# Designing a minibinder for a Lactococcus proline reductase

The target is proline reductase from Lactococcus.

Target sequence: MRLVMILNQIQAGMGTKDDVKVPLTATKEVIGPGVTLKPLLAEHEQNLLVTIYMGEQTYREAPDVVQRKIKGMLQRLNIEGVICGPSFNYPEFSKMSLELAQDIQKNTSLKVVCAMSEENQALISAYKEVIDIVKMPKKGGVGLNESYKAICKVLQTKENNKSREAYKQFVF

Starting binder sequence: NNLVYDLINGKFDSDEEKLDYAKDLLTALKIILELTEEKKANGKATEEEVEKVRRAIEEVKRIIEELERRIAQ

A model of the two together, with the target as the first chain:
């Protein structure tokens, strides 16, 4: 499966929490969580091709424009699946991730997952019935590597069009 | 089938809208070029495939330059 990962500026390593206006950017460079995820995804026949990242305020100021530009990039690159995150316990990144995942899932045939920690209770409750949200620890928590492997398994199962029953143990 | 086709033959409400579209397309084509060059280095794409992407990039650059001139008037 040809994959894109979507990150905020912090998880991409392109800014601090104050660099909220980092422009929408796409790169083939292996950055942020991709350093660990790319080899794990490859073991599941998943290919992380591109990472898209932006400042959280870049998204917030023009969500419809960002959504349109992301879908255009996904189409042009013949992408088949999207990882929105991992966003961990960061509430603004988790909100952005879920909004982008919902837009992509509603408006394309792409397989989409989010990944975040349980501290996002309100967001998880609002979205878990429509978006697959992989369980993971907060940033720096125990079990991070197992949660990355869970992302890979959920994507592989969704690629094979298996029911949610086959991966429900990994998602909220 | 051809990403440049939609730029050439598409309907846009303004030169500014067309320019924004063309810049996004150029960004995608540059990534496609890098990916296609990697595939060629691994024996999975041809030089002809790479040249096709290079020509598309040059065509889009020309369209961007024309649009920028028109907007500056």
């Amino acid at each position: 499966m040809r994959l894109v990962m979507i990150l905020n500026q912090i998880q991409a390593g392109m800014g601090t929490k104050d660099d909220v206006k980092v422009p929408l950017t796409a790169t083939k460079e292996v950055i942020g969580p991709g350093v660990t995820l790319k080899p794990l995804l490859a073991e599941h026949e998943q290919n992380l091709l591109v990472t898209i990242y932006m400042g959280e305020q870049t998204y917030r100021e023009a969500p419809d424009v960002v959504q349109r530009k992301i879908k255009g990039m996904l189409q042009r690159l013949n992408i088949e699946g999207v990882i929105c995150g991992p966003s961990f316990n960061y509430p603004e990144f988790s909100k952005m991730s879920l909004e982008l995942a919902q837009d992509i899932q509603k408006n394309t045939s792409l397989k989409v997952v989010c990944a975040m920690s349980e501290e996002n209770q309100a967001l998880i409750s609002a979205y878990k019935e429509v978006i697959d949200i992989v369980k993971m620890p907060k940033k720096g928590g125990v079990g991070l590597n197992e949660s990355y492997k869970a992302i890979c398994k959920v994507l592989q199962t969704k690629e094979n069009n298996k029911s949610r029953e086959a991966y429900k143990q990994f998602v909220f | 089938n051809n990403l440049v086709y939609d730029l050439i033959n598409g309907k846009f409400d303004s030169d500014e809208e067309k320019l924004d579209y063309a810049k996004d397309l150029l960004t995608a084509l540059k990534i496609i070029l890098e990916l296609t060059e990697e595939k060629k280095a691994n024996g999975k794409a041809t030089e002809e495939e790479v040249e096709k992407v290079r020509r598309a990039i040059e065509e889009v650059k020309r369209i961007i330059e024309e649009l920028e001139r028109r907007i500056a008037q």

Nothing here rests on binding measurements: every structure and every effect is a prediction.

## 1. D24→H + E34→Q

The first variant combines D24→H + E34→Q, both in the binder's second helix, and the modelled interaction gets much weaker. In the starting design, D24 lies against target K69 and forms a salt bridge with it, pairing opposite charges, while E34 rests against target K28. The variant cannot be placed reliably on the target, so its contacts are unknown.

Removing acidic groups that face lysines is a plausible cause, but this variant cannot show which change is responsible. The starting design remains the parent, meaning the best design so far and the one on which the next change is made.

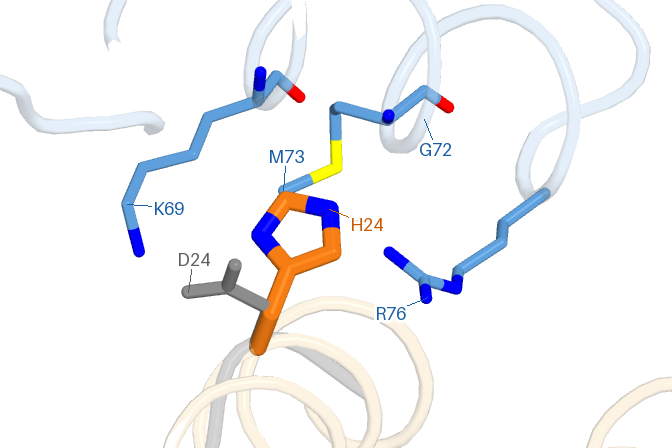
D24→H is overlaid on the parent's pose, with the old side chain in gray, the new one in orange, and target K69, G72, M73 and R76 in blue. Here and below, any dashes link polar atoms that lie close in one sampled model; the description keeps to bonds found in a majority of the models.

## 2. L35→A

L35→A, further along helix 2, is predicted to weaken binding. The leucine only grazes target L49, and the alanine makes similarly faint contact with target K28. Elsewhere, binder T27 gains contact with target M73, and binder I31 with target K28 and V50.

Added contacts evidently do not guarantee a better design. The leucine may fill space at the interface in a way that alanine's methyl group cannot. The parent keeps L35.

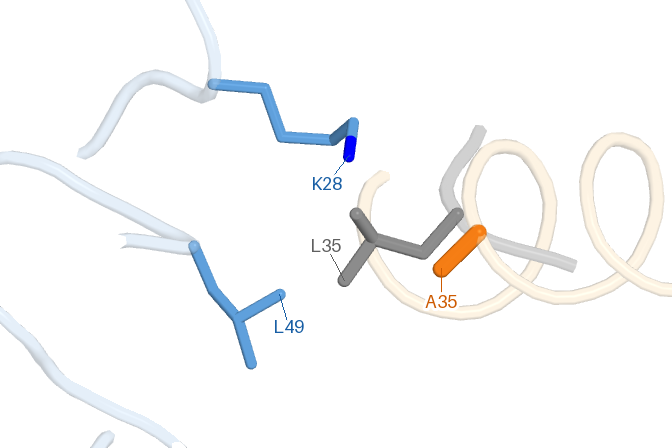
L35→A is shown with target K28 and L49.

## 3. E38→R

With E38→R, the binder underperforms the parent in silico. E38, in helix 2, lies along target K28 and forms a salt bridge with it, whereas the arginine variant has no dependable binding position. Putting a positive group beside a lysine probably turns attraction into repulsion. The change is dropped.

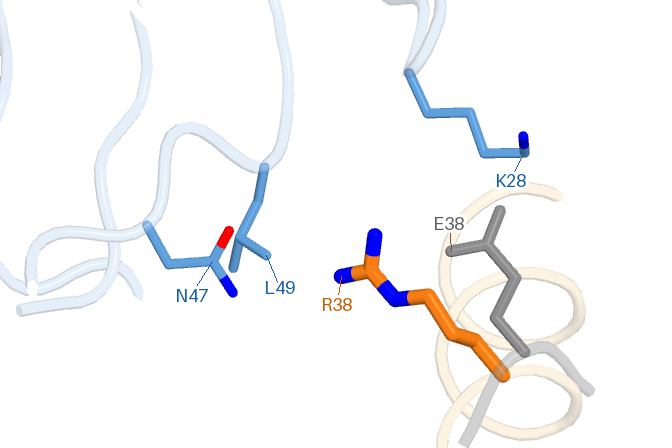
E38→R is shown with target K28, N47 and L49.

## 4. E65→A

E65→A is predicted to strengthen binding. Position 65 is in helix 3, and neither glutamate nor alanine makes lasting contact with the target, so the contacts do not explain the gain. Alanine favors helices and might steady the binder's own fold. This variant becomes the parent.

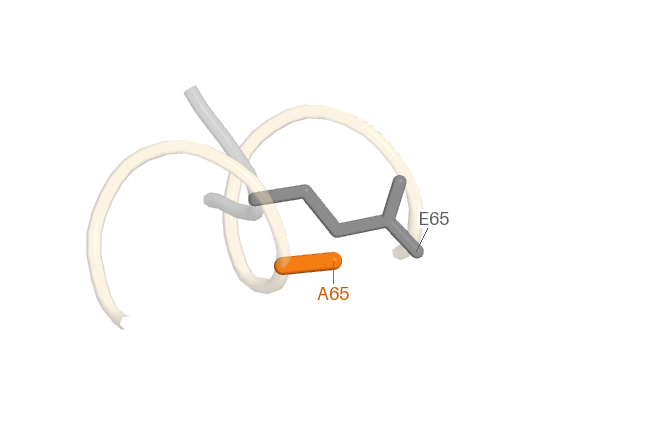
E65→A is shown with no target residue near enough to draw.

## 5. E34→G

After E34→G, the modelled interaction gets much stronger. The glutamate in helix 2 rests against target K28, while glycine, which has no side chain, only brushes it.

Glycine usually destabilizes a helix, and a glutamate near a lysine looks attractive. However, E34 touches K28 without forming a salt bridge, a role that falls to binder E38. One interpretation is that a side chain at 34 crowds the lysine and that removing it lets the surfaces fit better. The new parent carries E34→G + E65→A.

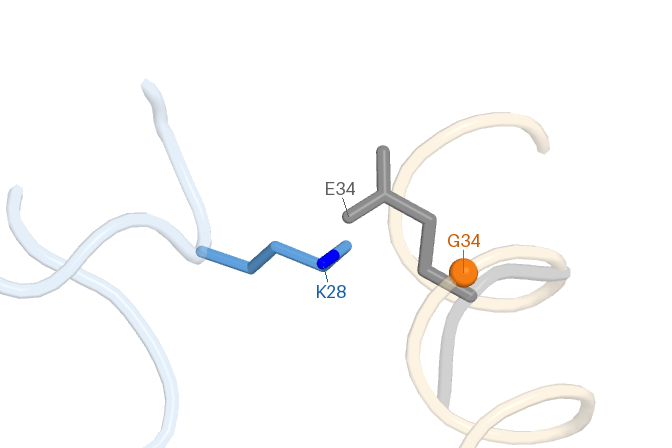
E34→G is shown with target K28.

## 6. L7→I

The L7→I variant is expected to be a much weaker binder. Neither side chain at this helix 1 position has a steady contact with the target. Elsewhere, binder L3 loses the contact it makes with target R76 in the parent, while binder D24 gains packing against target K69.

Isoleucine is the same size as leucine but branches closer to the backbone. That difference may disturb how the binder's helices fit together and so displace L3. L7 is retained.

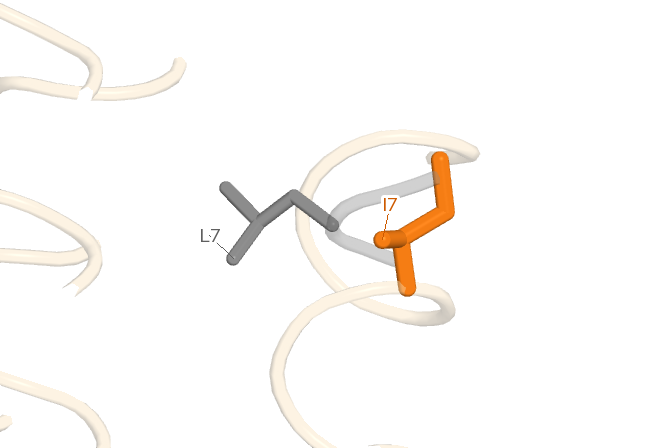
L7→I is shown with no target residue within drawing distance.

## 7. D24→Q

Predicted binding is sharply reduced by D24→Q. The parent's aspartate forms a salt bridge with target K69, and with glutamine no trustworthy arrangement of the complex emerges. Glutamine can form hydrogen bonds, but it is longer and uncharged, which suggests that polarity alone is not enough here. Losing D24 could therefore also account for the first variant's result. The parent is unchanged.

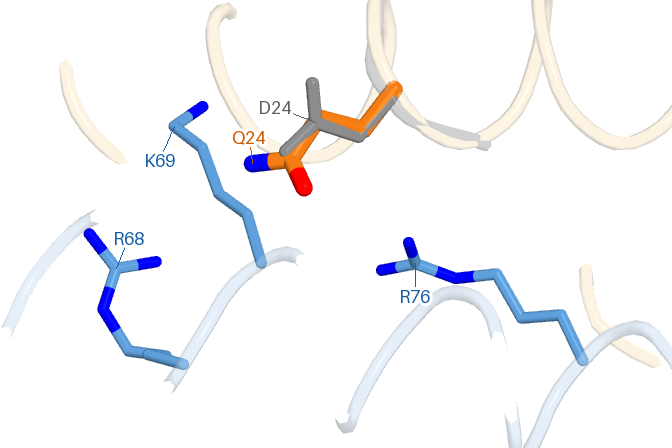
D24→Q is overlaid on the parent's pose, with target R68, K69 and R76.

## 8. D20→L

D20→L is predicted to weaken binding greatly. D20 sits one turn before D24 on helix 2 and also pairs with target K69. The leucine variant has no well-defined position on the target.

Leucine has a branched shape like aspartate's but offers nothing to a lysine's charged tip. The neighboring aspartates seem to hold K69 together, with neither able to cover for the other. D20 stays.

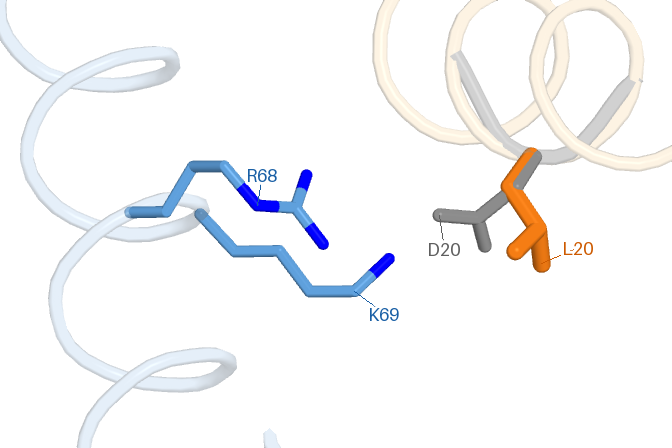
D20→L is overlaid on the parent's pose, with target R68 and K69.

## 9. D24→F

The D24→F variant underperforms in silico by a wide margin. Phenylalanine cannot form the aspartate's salt bridge with target K69, and the modelled complex is too uncertain to reveal any replacement contacts. An aromatic ring can in principle lie against a lysine, but here it apparently does not substitute for a small acidic group. The change is not kept.

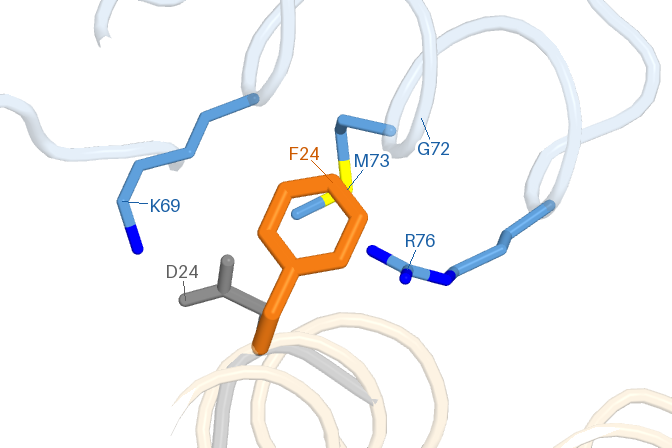
D24→F is overlaid on the parent's pose, with target K69, G72, M73 and R76.

## 10. I31→W

With I31→W, the modelled interaction gets far weaker. I31, in the middle of helix 2, nestles against the nonpolar target residues A26 and L77. The tryptophan variant finds no convincing placement.

Both side chains are hydrophobic, so size and shape are the likely issue. A large, rigid ring system may hold the surfaces apart where isoleucine fits. The parent keeps I31.

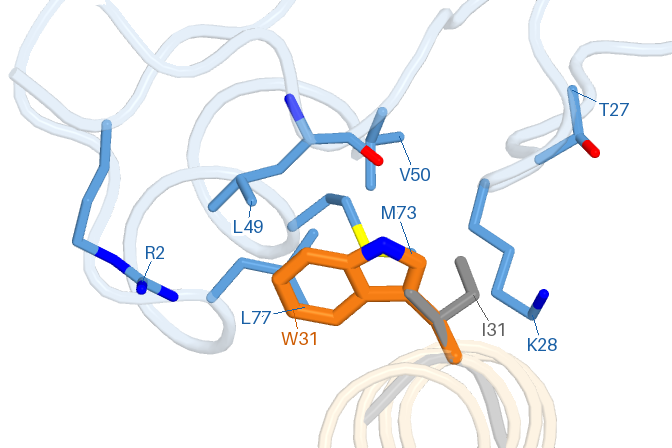
I31→W is overlaid on the parent's pose, with target R2, T27, K28, L49, V50, M73 and L77.

## 11. L25→W + E38→W

Together, L25→W + E38→W greatly reduce predicted binding. In the parent's helix 2, L25 lightly touches target R76 and E38 forms its salt bridge with target K28. The variant's position is too uncertain to assign contacts to either tryptophan. Added bulk, lost charge or both could be responsible, and the effects cannot be separated here. Neither change is carried forward.

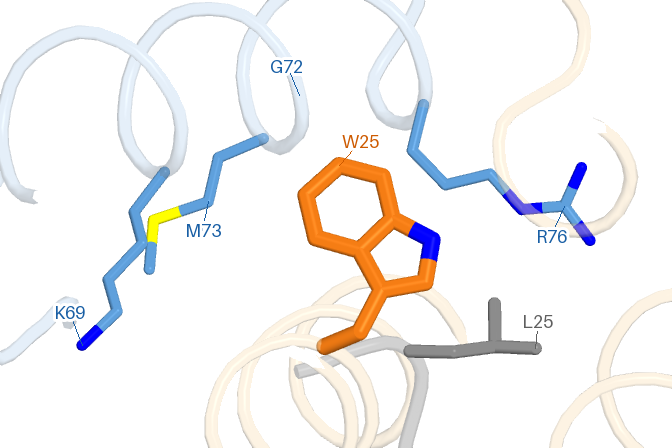
L25→W is shown with target K69, G72, M73 and R76.

## 12. G34→S

G34→S is expected to give a much weaker binder. Where glycine hardly meets target K28, serine sits against it, as the original glutamate does.

A longer charged side chain and a short neutral one both fare far worse than glycine. This supports the inference that position 34 needs to leave room for K28. G34 remains in the parent.

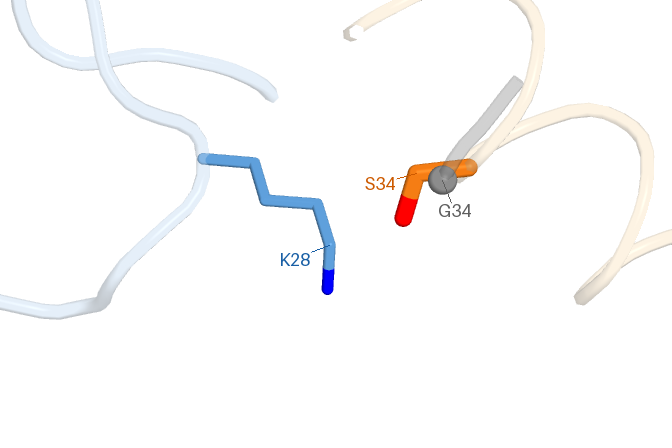
G34→S is shown with target K28.

## 13. E38→F

Predicted binding is reduced by E38→F. The salt bridge with target K28 disappears, and phenylalanine finds no lasting partner on the target. Binder L35 also loses the contact it has with K28 in the parent.

Since arginine and phenylalanine both fall short at 38, the negative charge is probably what makes glutamate useful. E38 is kept.

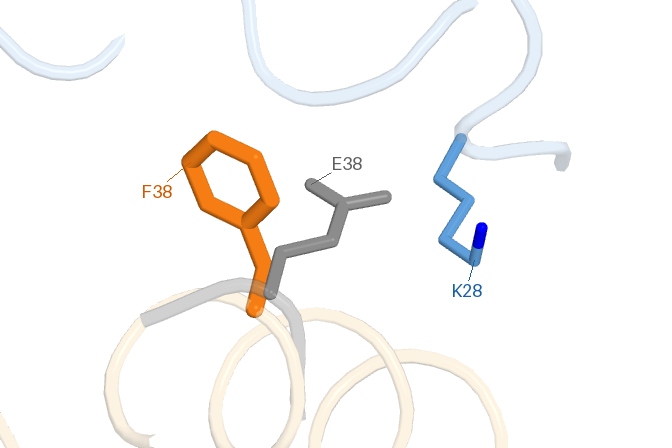
E38→F is shown with target K28.

## 14. L3→S

L3→S, in helix 1, makes the modelled interaction weaker. Leucine lies against target R76, whereas serine scarcely reaches it. Arginine has a hydrocarbon stretch below its charged tip, and leucine is probably better suited to covering it than a short polar residue is. The same contact is lost with L7→I, consistent with its being useful. The parent retains L3.

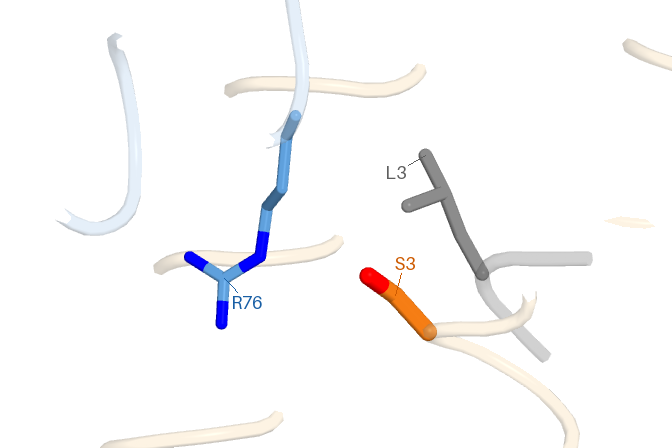
L3→S is shown with target R76.

## 15. Y21→D + E49→Q

The variant Y21→D + E49→Q outperforms the parent in silico. Y21 in helix 2 only skims target R76, but D21 forms a salt bridge with it, and binder L25 now settles against the same arginine. Position 49, in helix 3, has no steady target contact before or after.

The new charge pair is the most visible explanation, although neither change is tested alone and E49→Q may contribute. Both pass into the new parent.

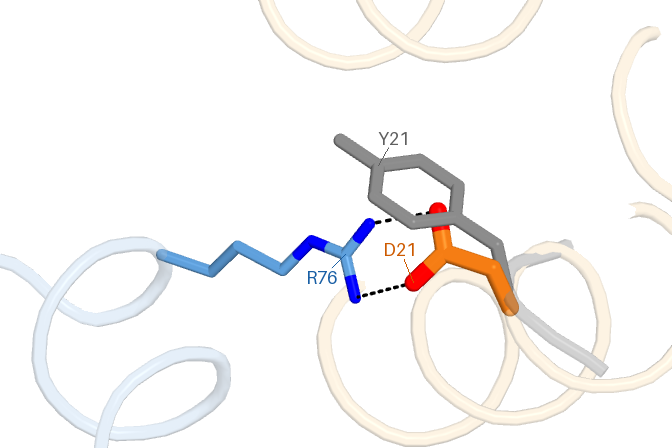
Y21→D is shown with target R76.

## 16. N2→R

N2→R improves predicted binding. At this position near the start of helix 1, neither asparagine nor arginine keeps contact with the target, so the interface offers no direct explanation. The variant becomes the parent, with all previously accepted changes in place.

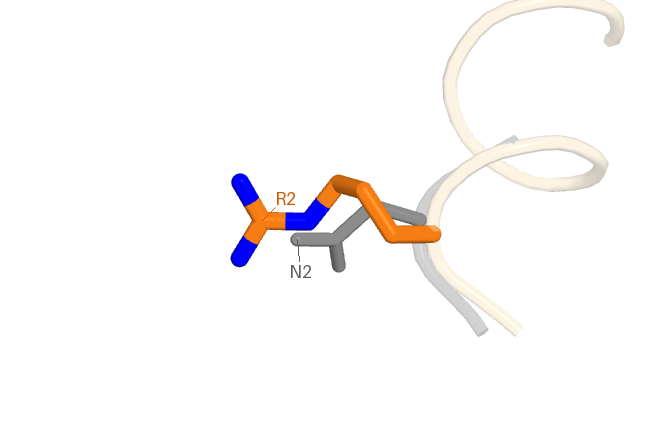
N2→R in the binder is shown with no target residue close enough to draw.

## 17. D24→K

D24→K is predicted to weaken binding severely. It replaces the salt-bridge partner of target K69 with another lysine, and the binder no longer has a reliable placement. Repulsion is plausible, but glutamine and phenylalanine also do very poorly here without a positive charge. Loss of the aspartate is the explanation that fits them all. The parent stands.

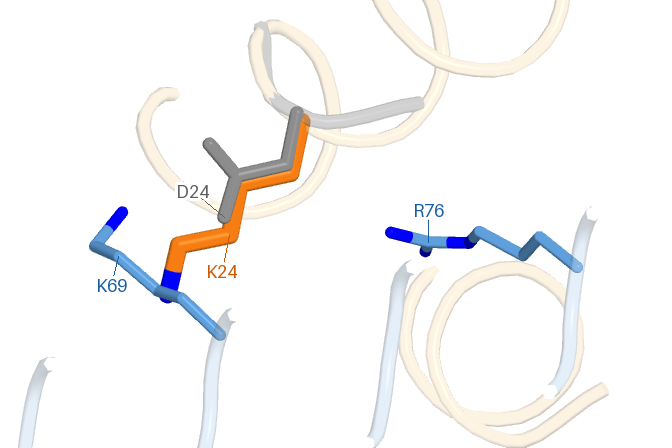
D24→K is overlaid on the parent's pose, with target K69 and R76.

## The resulting design

The best design is variant 16, which carries N2→R + Y21→D + E34→G + E49→Q + E65→A. It is expected to be a much stronger binder than the starting design, and its interface is modelled with confidence.

Final binder sequence: NRLVYDLINGKFDSDEEKLDDAKDLLTALKIILGLTEEKKANGKATEEQVEKVRRAIEEVKRIIAELERRIAQ

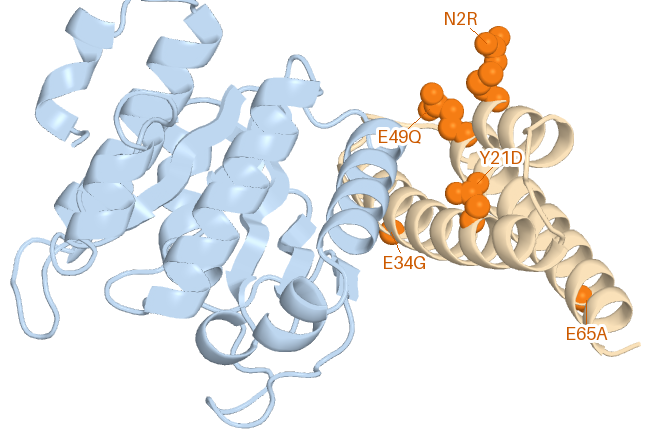
The whole final complex is shown with the target in pale blue, the binder in pale orange, and the side chains that differ from the start as orange spheres.

## What this target wants from a binder

The predictions favor a helix with a nonpolar middle and acidic residues on either side. Binder D20 and D24 pair with target K69, binder D21 with target R76, and binder E38 with target K28. Every tested replacement of D20, D24 or E38 reduces predicted binding. Support for D21 is less direct because it arrives with a second change.

Between these charges, the models favor small to medium side chains. Binder T27 and A28 meet target M73, binder I31 meets target A26 and L77, binder I32 also meets L77, and binder L35 meets target L49. Binder L3, L25 and A28 lie against target R76. Positions 27, 28 and 32 are never varied, so their roles rest on the modelled contacts alone. Binder K39 sits near the like charge of target R2, a possible but untested weakness.

The predictions also favor glycine at 34, apparently to leave space for target K28, and, away from the interface, arginine at 2, leucine at 7 and alanine at 65. They argue against neutralizing or reversing the salt-bridging acids, putting tryptophan at 31, shortening the leucines at 3 and 35, or restoring a side chain at 34.